User: A glutamate on a helix of Thiobacillus denitrificans acylphosphatase meets both an aromatic ring and an arginine from a nanobody. I want to understand this site.

The target is: MKTLHLQIEGRVQGVWFRESMRREAERLGVDGWVRNRPDGSVEAVVQGTDEAVAALVAWAKMGPPLAHVERVDLSETEGEYSGFEKRSD

The starting nanobody is: EVQLVESGGGLVQPGGSLTLSCAASGFTVSRYFNAWYRQAPGKKRELVAGITRSGRTYYMDSVKGRFTISRDNAKNSVYLQMNSLRAEDTAVYYCATIRFLGGGSGSIEDVYVLWGQGTLVTVSS

The two are predicted to dock like this:
């Protein structure tokens, strides 16, 4: 089991990033959350099997159609999550 | 040398079927998450189907029930059976393996995707 914090930078807000990520996470069986940050970045925590988390990170590096992802920074974190939540802030 | 080589693409009529093959060399394909992606003209590459080390499968909603991913460990190969093909399935299909890159300390620094060169599937009358 893997739990990662993602800092996602680029033109990533206003492009349906959070909803697209929620749908990908649901399909992959990944728990956690995603939110927009005031600095224009997207922040997420993702938790699941190693393979599912790796696949969701690979998706995040590409982003949804209108996004331009410049950088995805990963770090290990902790927590217990059930489901994948779009957070408003 | 590690690589993935796709085959089986071609021209097919709507409602038809194709089987894509992906042969892996230089590594054991079953040790990683194996996936098929596709990229239509003017679109971003998207995950179509995946299969885990344990054999659990994942599909994008629009292909669920029509496509089946499978793996043959003896042939070190991954397959995508595509049935009931539609015009919107037209794309270059890529085989991929996905893994974490990390040091021996257990730190995770990135995710690596090994791509094949792609095989074109055209669904047209």
């Amino acid at each position: 089991m893997k739990t990662l914090h993602l800092q996602i930078e680029g033109r990533v807000q206003g492009v349906w990033f959070r909803e697209s990520m929620r749908r990908e996470a649901e399909r992959l069986g990944v728990d956690g959350w995603v939110r927009n940050r005031p600095d224009g970045s997207v922040e997420a925590v993702v938790q699941g099997t190693d393979e599912a988390v790796a696949a969701l990170v690979a998706w995040a590096k590409m982003g949804p159609p209108l996004a331009h992802v410049e950088r995805v920074d990963l770090s290990e974190t902790e927590g217990e999550y059930s489901g994948f939540e779009k957070r408003s802030d | 040398e590690v690589q993935l080589v796709e085959s089986g693409g071609g021209l097919v009529q709507p409602g038809g079927s194709l089987t894509l093959s992906c042969a892996a060399s230089g590594f054991t394909v079953s040790r990683y998450f194996n996936a098929w992606y596709r990229q239509a003209p003017g679109k971003k590459r998207e995950l179509v189907a995946g299969i885990t080390r344990s054999g659990r499968t994942y599909y994008m909603d629009s292909v669920k029930g029509r496509f089946t991913i499978s793996r043959d460990n003896a042939k070190n190969s991954v397959y995508l059976q595509m049935n009931s093909l539609r015009a919107e399935d037209t794309a270059v299909y890529y085989c991929a393996t996905i893994r974490f890159l990390g040091g021996g300390s257990g730190s995770i620094e990135d995710v690596y995707v090994l791509w094949g060169q792609g095989t074109l599937v055209t669904v047209s009358s």

Where do they touch?

Reply: All structures and binding effects here are computed predictions, with no experimental measurements behind them. Numbering runs sequentially along each chain, without an antibody scheme.

That glutamate is target E51, met by binder F33 in CDR1 and R53 in CDR2. CDR3 covers the same helix around target A54 and reaches the strand residues K2, L4 and L74. The binder's framework meets the helix's far end, at target M62. Each variant is compared with the baseline, the best design so far.

User: Binder F33 rests on target E51 and A55, Y58 touches R27 and hydrogen-bonds to the L28 backbone, and I108 lies against K2, L4 and L74. Does F33H/Y58D/I108S impair binding?

Reply: No, predicted binding is about the same, and the start remains the baseline. H33 adds a hydrogen bond to target E51, D58 keeps only R27, and S108 makes no lasting contact. Binder E109 gains a salt bridge to target K2, though it also nears the like-charged E76. New polar contacts may offset lost packing, but the edits cannot be judged separately.

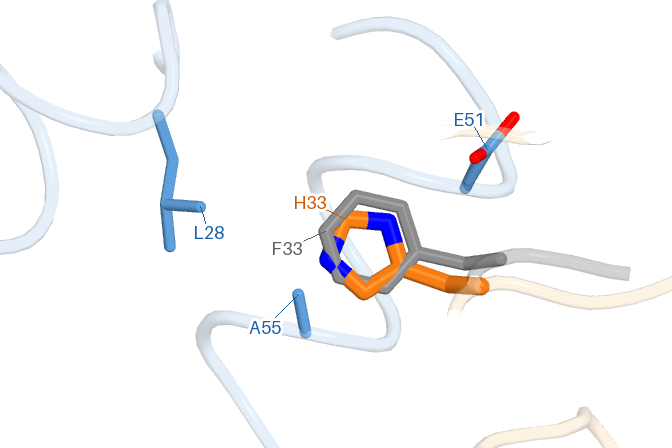
F33H beside target L28, E51 and A55, with the old side chain gray, the new one orange and target residues blue. Each close-up shows one of several predicted models, with close polar atoms joined by dashes; the text counts only contacts that most of the models share.

User: Binder R53 lies against target E51 and forms a salt bridge with it. Classify the effect of R53S on binding as increased, decreased or unchanged.

Reply: Increased, in the prediction, so R53S enters the baseline. S53 hydrogen-bonds to target E51 through both side chain and backbone, and the backbone of binder F33 bonds to it too. A small residue probably lets the glutamate settle closer to both loops.

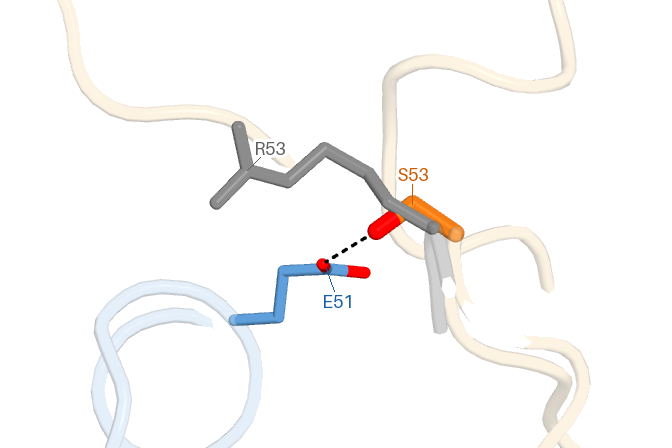
R53S beside target E51.

User: Binder I98, in CDR3, covers target A54, A55 and A58. Claim: the I98Y variant and the baseline bind about equally. True or false?

Reply: False; the variant is predicted to bind far worse, so I98 stays. No reliable bound arrangement emerges. The alanines form a shallow nonpolar patch, and a long phenol ring plausibly cannot fit between it and the binder.

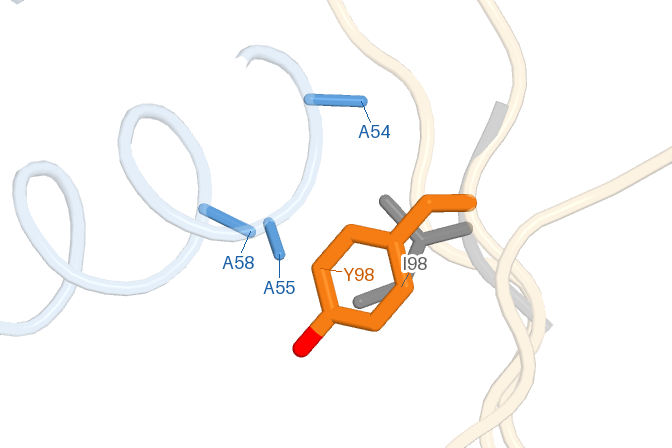
I98Y with target A54, A55 and A58.

User: Binder Y58, in CDR2, leans on target R27 and L28. How does Y58W fare against the baseline?

Reply: It fares far worse in the model and is dropped. Tryptophan touches the same residues, while the backbone bond from binder F33 to target E51 disappears. The larger ring may shift the neighboring loops.

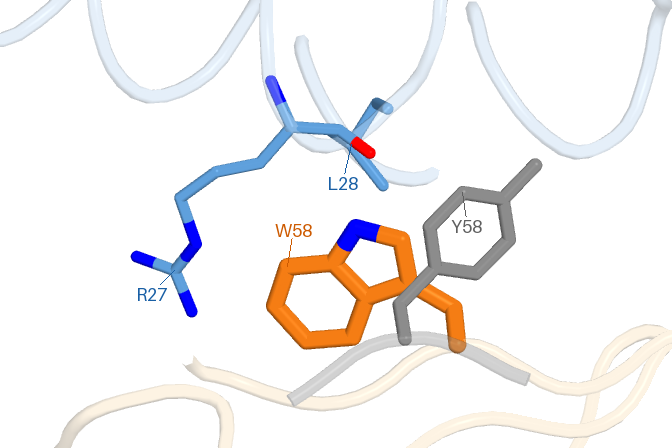
Y58W with target R27 and L28.

User: Binder F33 makes that backbone bond and also rests on target E51 and A55. Is the F33Y variant a weaker or stronger partner?

Reply: Weaker, by prediction, so F33 stays. Y33 keeps target A55 but loses its hold on E51, while binder R45 picks up target M62. The added hydroxyl may be hard to accommodate near the glutamate.

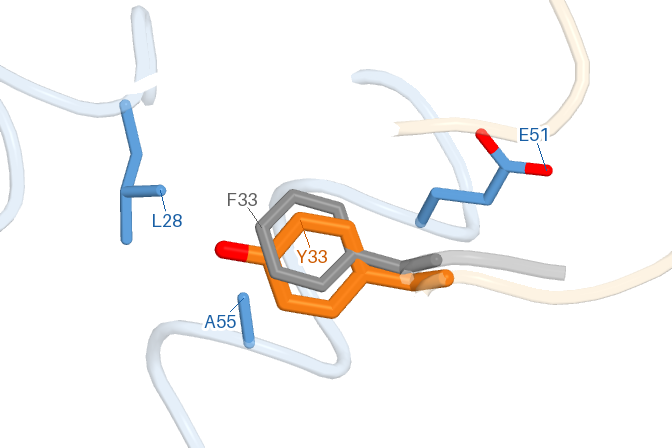
F33Y with target L28, E51 and A55.

User: Binder S53 bonds to target E51, Y58 touches R27 and L28, and F100 in CDR3 sits among K2, L4, D50, V53 and A54. Will S53R/Y58F/F100W let the binder engage more strongly?

Reply: Yes, more strongly as modelled, and all three edits carry forward. R53 restores the salt bridge to target E51, although binder F33 loses its backbone bond there. F58 touches target L28. W100 sits between helix and strand and hydrogen-bonds to the target D50 backbone, while binder I108 gains target L74 and S75. This variant alone cannot assign credit to any one edit.

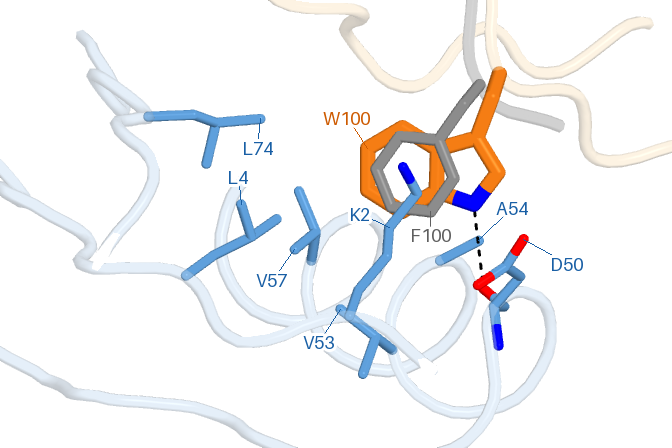
F100W among target K2, L4, D50, V53, A54, V57 and L74.

User: Binder W100 now touches target K2, L4, V53 and A54, besides bonding to D50. Does the reversal W100F impair binding?

Reply: Yes, predicted binding is greatly impaired, so W100 stays. Phenylalanine reaches much the same residues but lacks the hydrogen bond, and binder I108 loses target S75. This isolates the value of tryptophan, which likely comes from combining a broad nonpolar face with an NH donor.

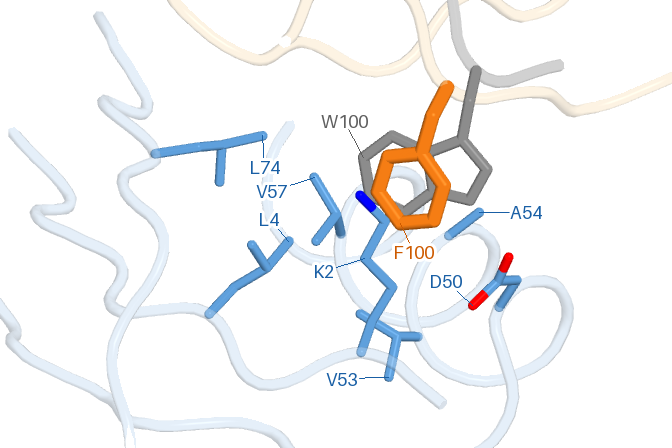
W100F among target K2, L4, D50, V53, A54, V57 and L74.

User: Binder E109, in CDR3, forms a salt bridge with target K2. Is binding increased, decreased or unchanged by E109T?

Reply: Decreased sharply, in the prediction, and E109 is kept. Threonine only grazes target L74 and E76. Binder I108 also loses target L74 and S75, and binder F58 loses target L28. The charge pair may help hold this stretch of CDR3 against the strands.

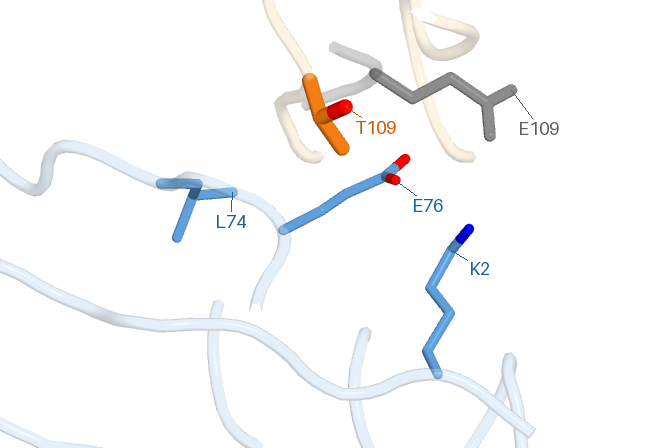
E109T with target K2, L74 and E76.

User: Back to binder W100, lodged between target L4 and the helix and bonded to D50. Claim: the W100Y variant and the baseline bind about equally. True or false?

Reply: False; computed binding is far worse, and the baseline stands. Y100 touches only target K2. Binder E109 loses its salt bridge and sits near the negative target E76, while binder I108 loses its strand contacts. Tyrosine can donate a hydrogen bond, but its hydroxyl is probably poorly placed to replace the indole NH.

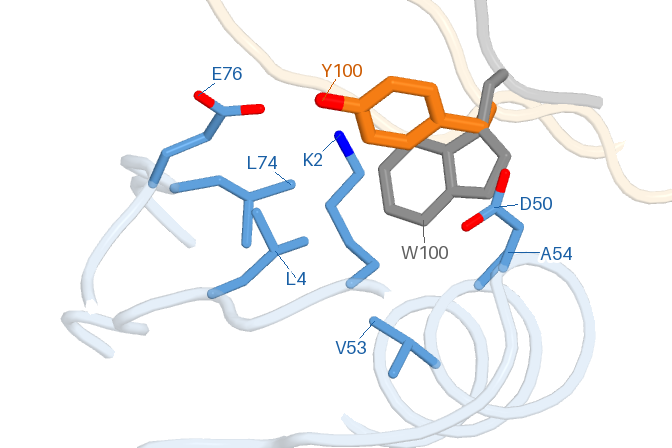
W100Y with target K2, L4, D50, V53, A54, L74 and E76.

User: Binder Y112, in CDR3, has no lasting contact with the target. How does Y112I fare?

Reply: It is predicted to fare worse, so Y112 stays. Isoleucine makes no lasting contact either, so contacts do not explain the result. The ring might support the loop's shape.

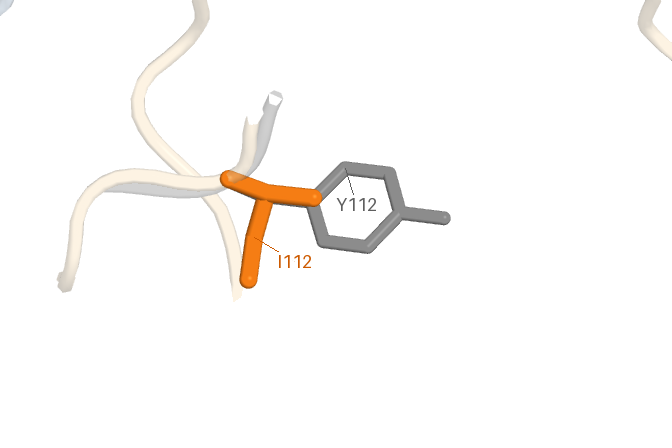
Y112I, with no target residue near enough to draw.

User: Binder R53 holds target E51 by a salt bridge and a backbone bond, while G102 and G104 in CDR3 have no stable target partners. Is R53S/G102Y/G104P a weaker or stronger partner?

Reply: Apparently neither, as modelled, so the baseline is unchanged. S53 and the binder F33 backbone bond to target E51, Y102 brushes target K2, and P104 finds no partner. Binder I108 shifts from target L74 and S75 to K2, and binder E109 loses its salt bridge. Gains at the glutamate may cancel losses along CDR3.

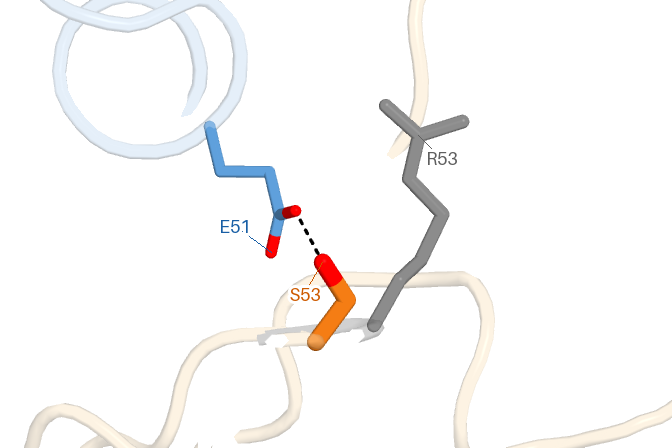
The R53S edit of this variant beside target E51.

User: Will R53S alone, giving up the same salt bridge to target E51, let the binder engage more strongly?

Reply: Yes, stronger binding is predicted, and S53 rejoins the baseline. Its side chain and backbone bond to target E51, as does the binder F33 backbone, and this time the CDR3 contacts survive. Close hydrogen bonds seem to suit this glutamate better than a flexible charge pair. The comparison also suggests that G102Y/G104P together cancel the benefit of serine.

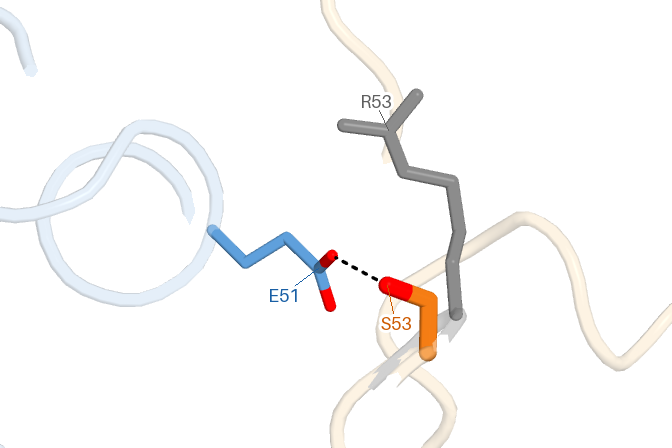
R53S as a single edit, beside target E51.

User: Binder G104 still has no regular contact with the target. Does G104S impair binding?

Reply: No, predicted binding is left intact, though the baseline keeps glycine. Serine finds no stable partner either, which fits a position contributing little directly to the interface.

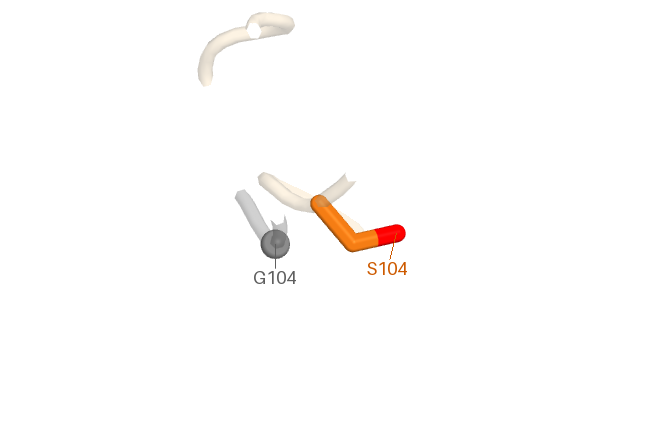
G104S, with no target residue near enough to draw.

User: Binder F33 holds target E51 and A55, T52 in CDR2 grazes E51, and I108 lies along L74, S75 and E76. Classify the effect of F33N/T52R/I108M on binding.

Reply: Greatly decreased, in the prediction, and none of these edits is kept. The variant has no dependable placement on the target, so its contacts cannot be read. Removing a ring and adding a bulky arginine near target E51 could disrupt that region, but no single edit can be blamed.

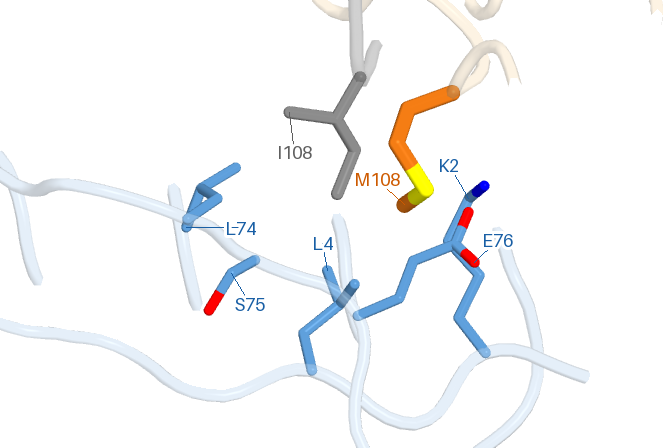
I108M with target K2, L4, L74, S75 and E76, the variant laid onto the earlier design's pose.

User: Binder I98 still covers target A54, A55 and A58. Claim: the I98V variant and the baseline bind about equally. True or false?

Reply: True, about equally as computed, and I98 remains. Valine touches only target A54. Given the tyrosine result, this position seems to tolerate a slightly smaller aliphatic group much better than a large ring.

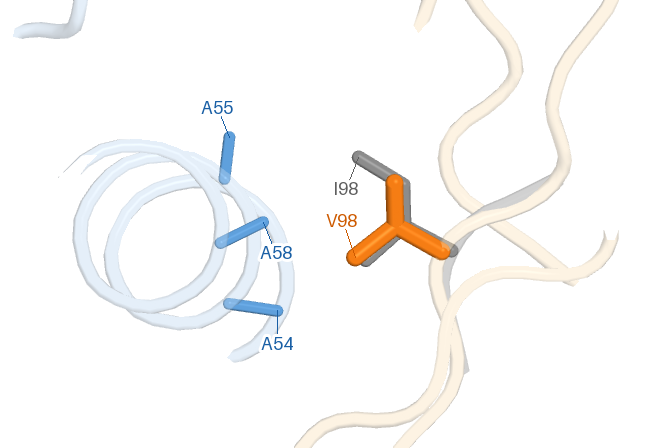
I98V with target A54, A55 and A58.

User: Binder Y59, in CDR2, just brushes target R27. Binder W100 fills the site between target L4, D50 and L74, and V111 in CDR3 covers target A54, V57 and A58. How does Y59R/W100Y/V111L fare?

Reply: It fares far worse in the prediction, with no trustworthy bound arrangement, and is dropped. W100Y is damaging by itself and may be enough to account for this, leaving the effects of Y59R and V111L unknown.

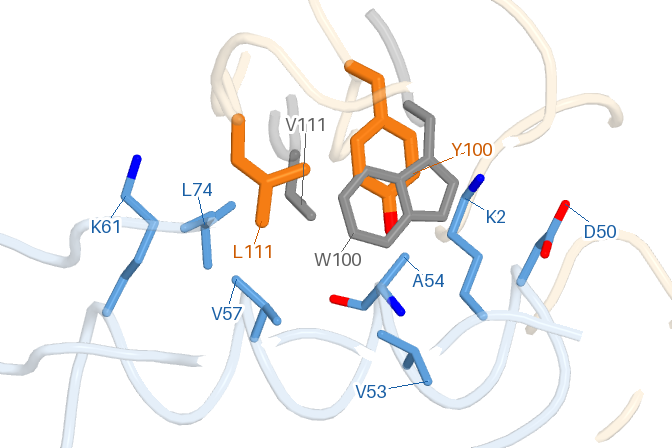
W100Y and V111L with target K2, D50, V53, A54, V57, K61 and L74.

User: Which design ranks best overall?

Reply: The one carrying R53S/Y58F/F100W. It is predicted to bind far better than the start, with a confidently modelled interface.

Its sequence is: EVQLVESGGGLVQPGGSLTLSCAASGFTVSRYFNAWYRQAPGKKRELVAGITSSGRTFYMDSVKGRFTISRDNAKNSVYLQMNSLRAEDTAVYYCATIRWLGGGSGSIEDVYVLWGQGTLVTVSS

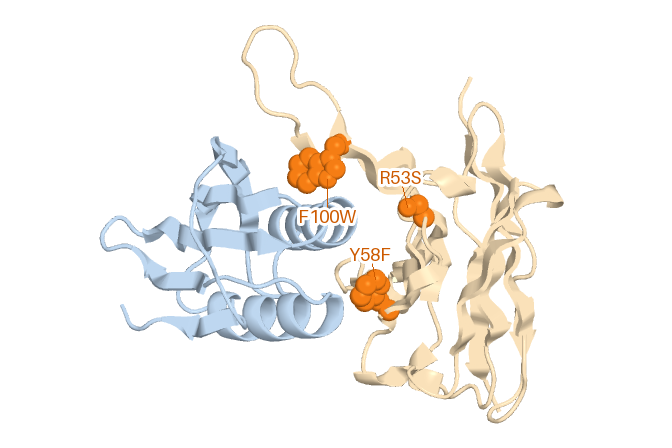
The whole final complex, with the target pale blue, the binder pale orange and side chains that differ from the start as orange spheres.

User: What does this target want from a binder?

Reply: The predictions favor tryptophan at binder position 100, packed between helix and strands and bonded to the target D50 backbone. Around target E51, they favor serine at binder 53 and phenylalanine at 33. The helix's alanine patch suits compact aliphatic residues: isoleucine or valine at binder 98, alongside V111. Binder F58 covers target R27 and L28, though no variant isolates an advantage over tyrosine.

At the edges, the predictions favor keeping binder E109 paired with target K2. The best model also pairs binder D110 with target K61, lays binder I108 along target L74 to E76, and sets binder Y37 on target M62 while binder K44 bonds to the nearby backbone. None of those four is varied alone.

The predictions argue against phenylalanine or tyrosine at binder 100, tyrosine at 33 or 98, tryptophan at 58 and threonine at 109. They also disfavor isoleucine at 112, even though that position makes no lasting contact with the target.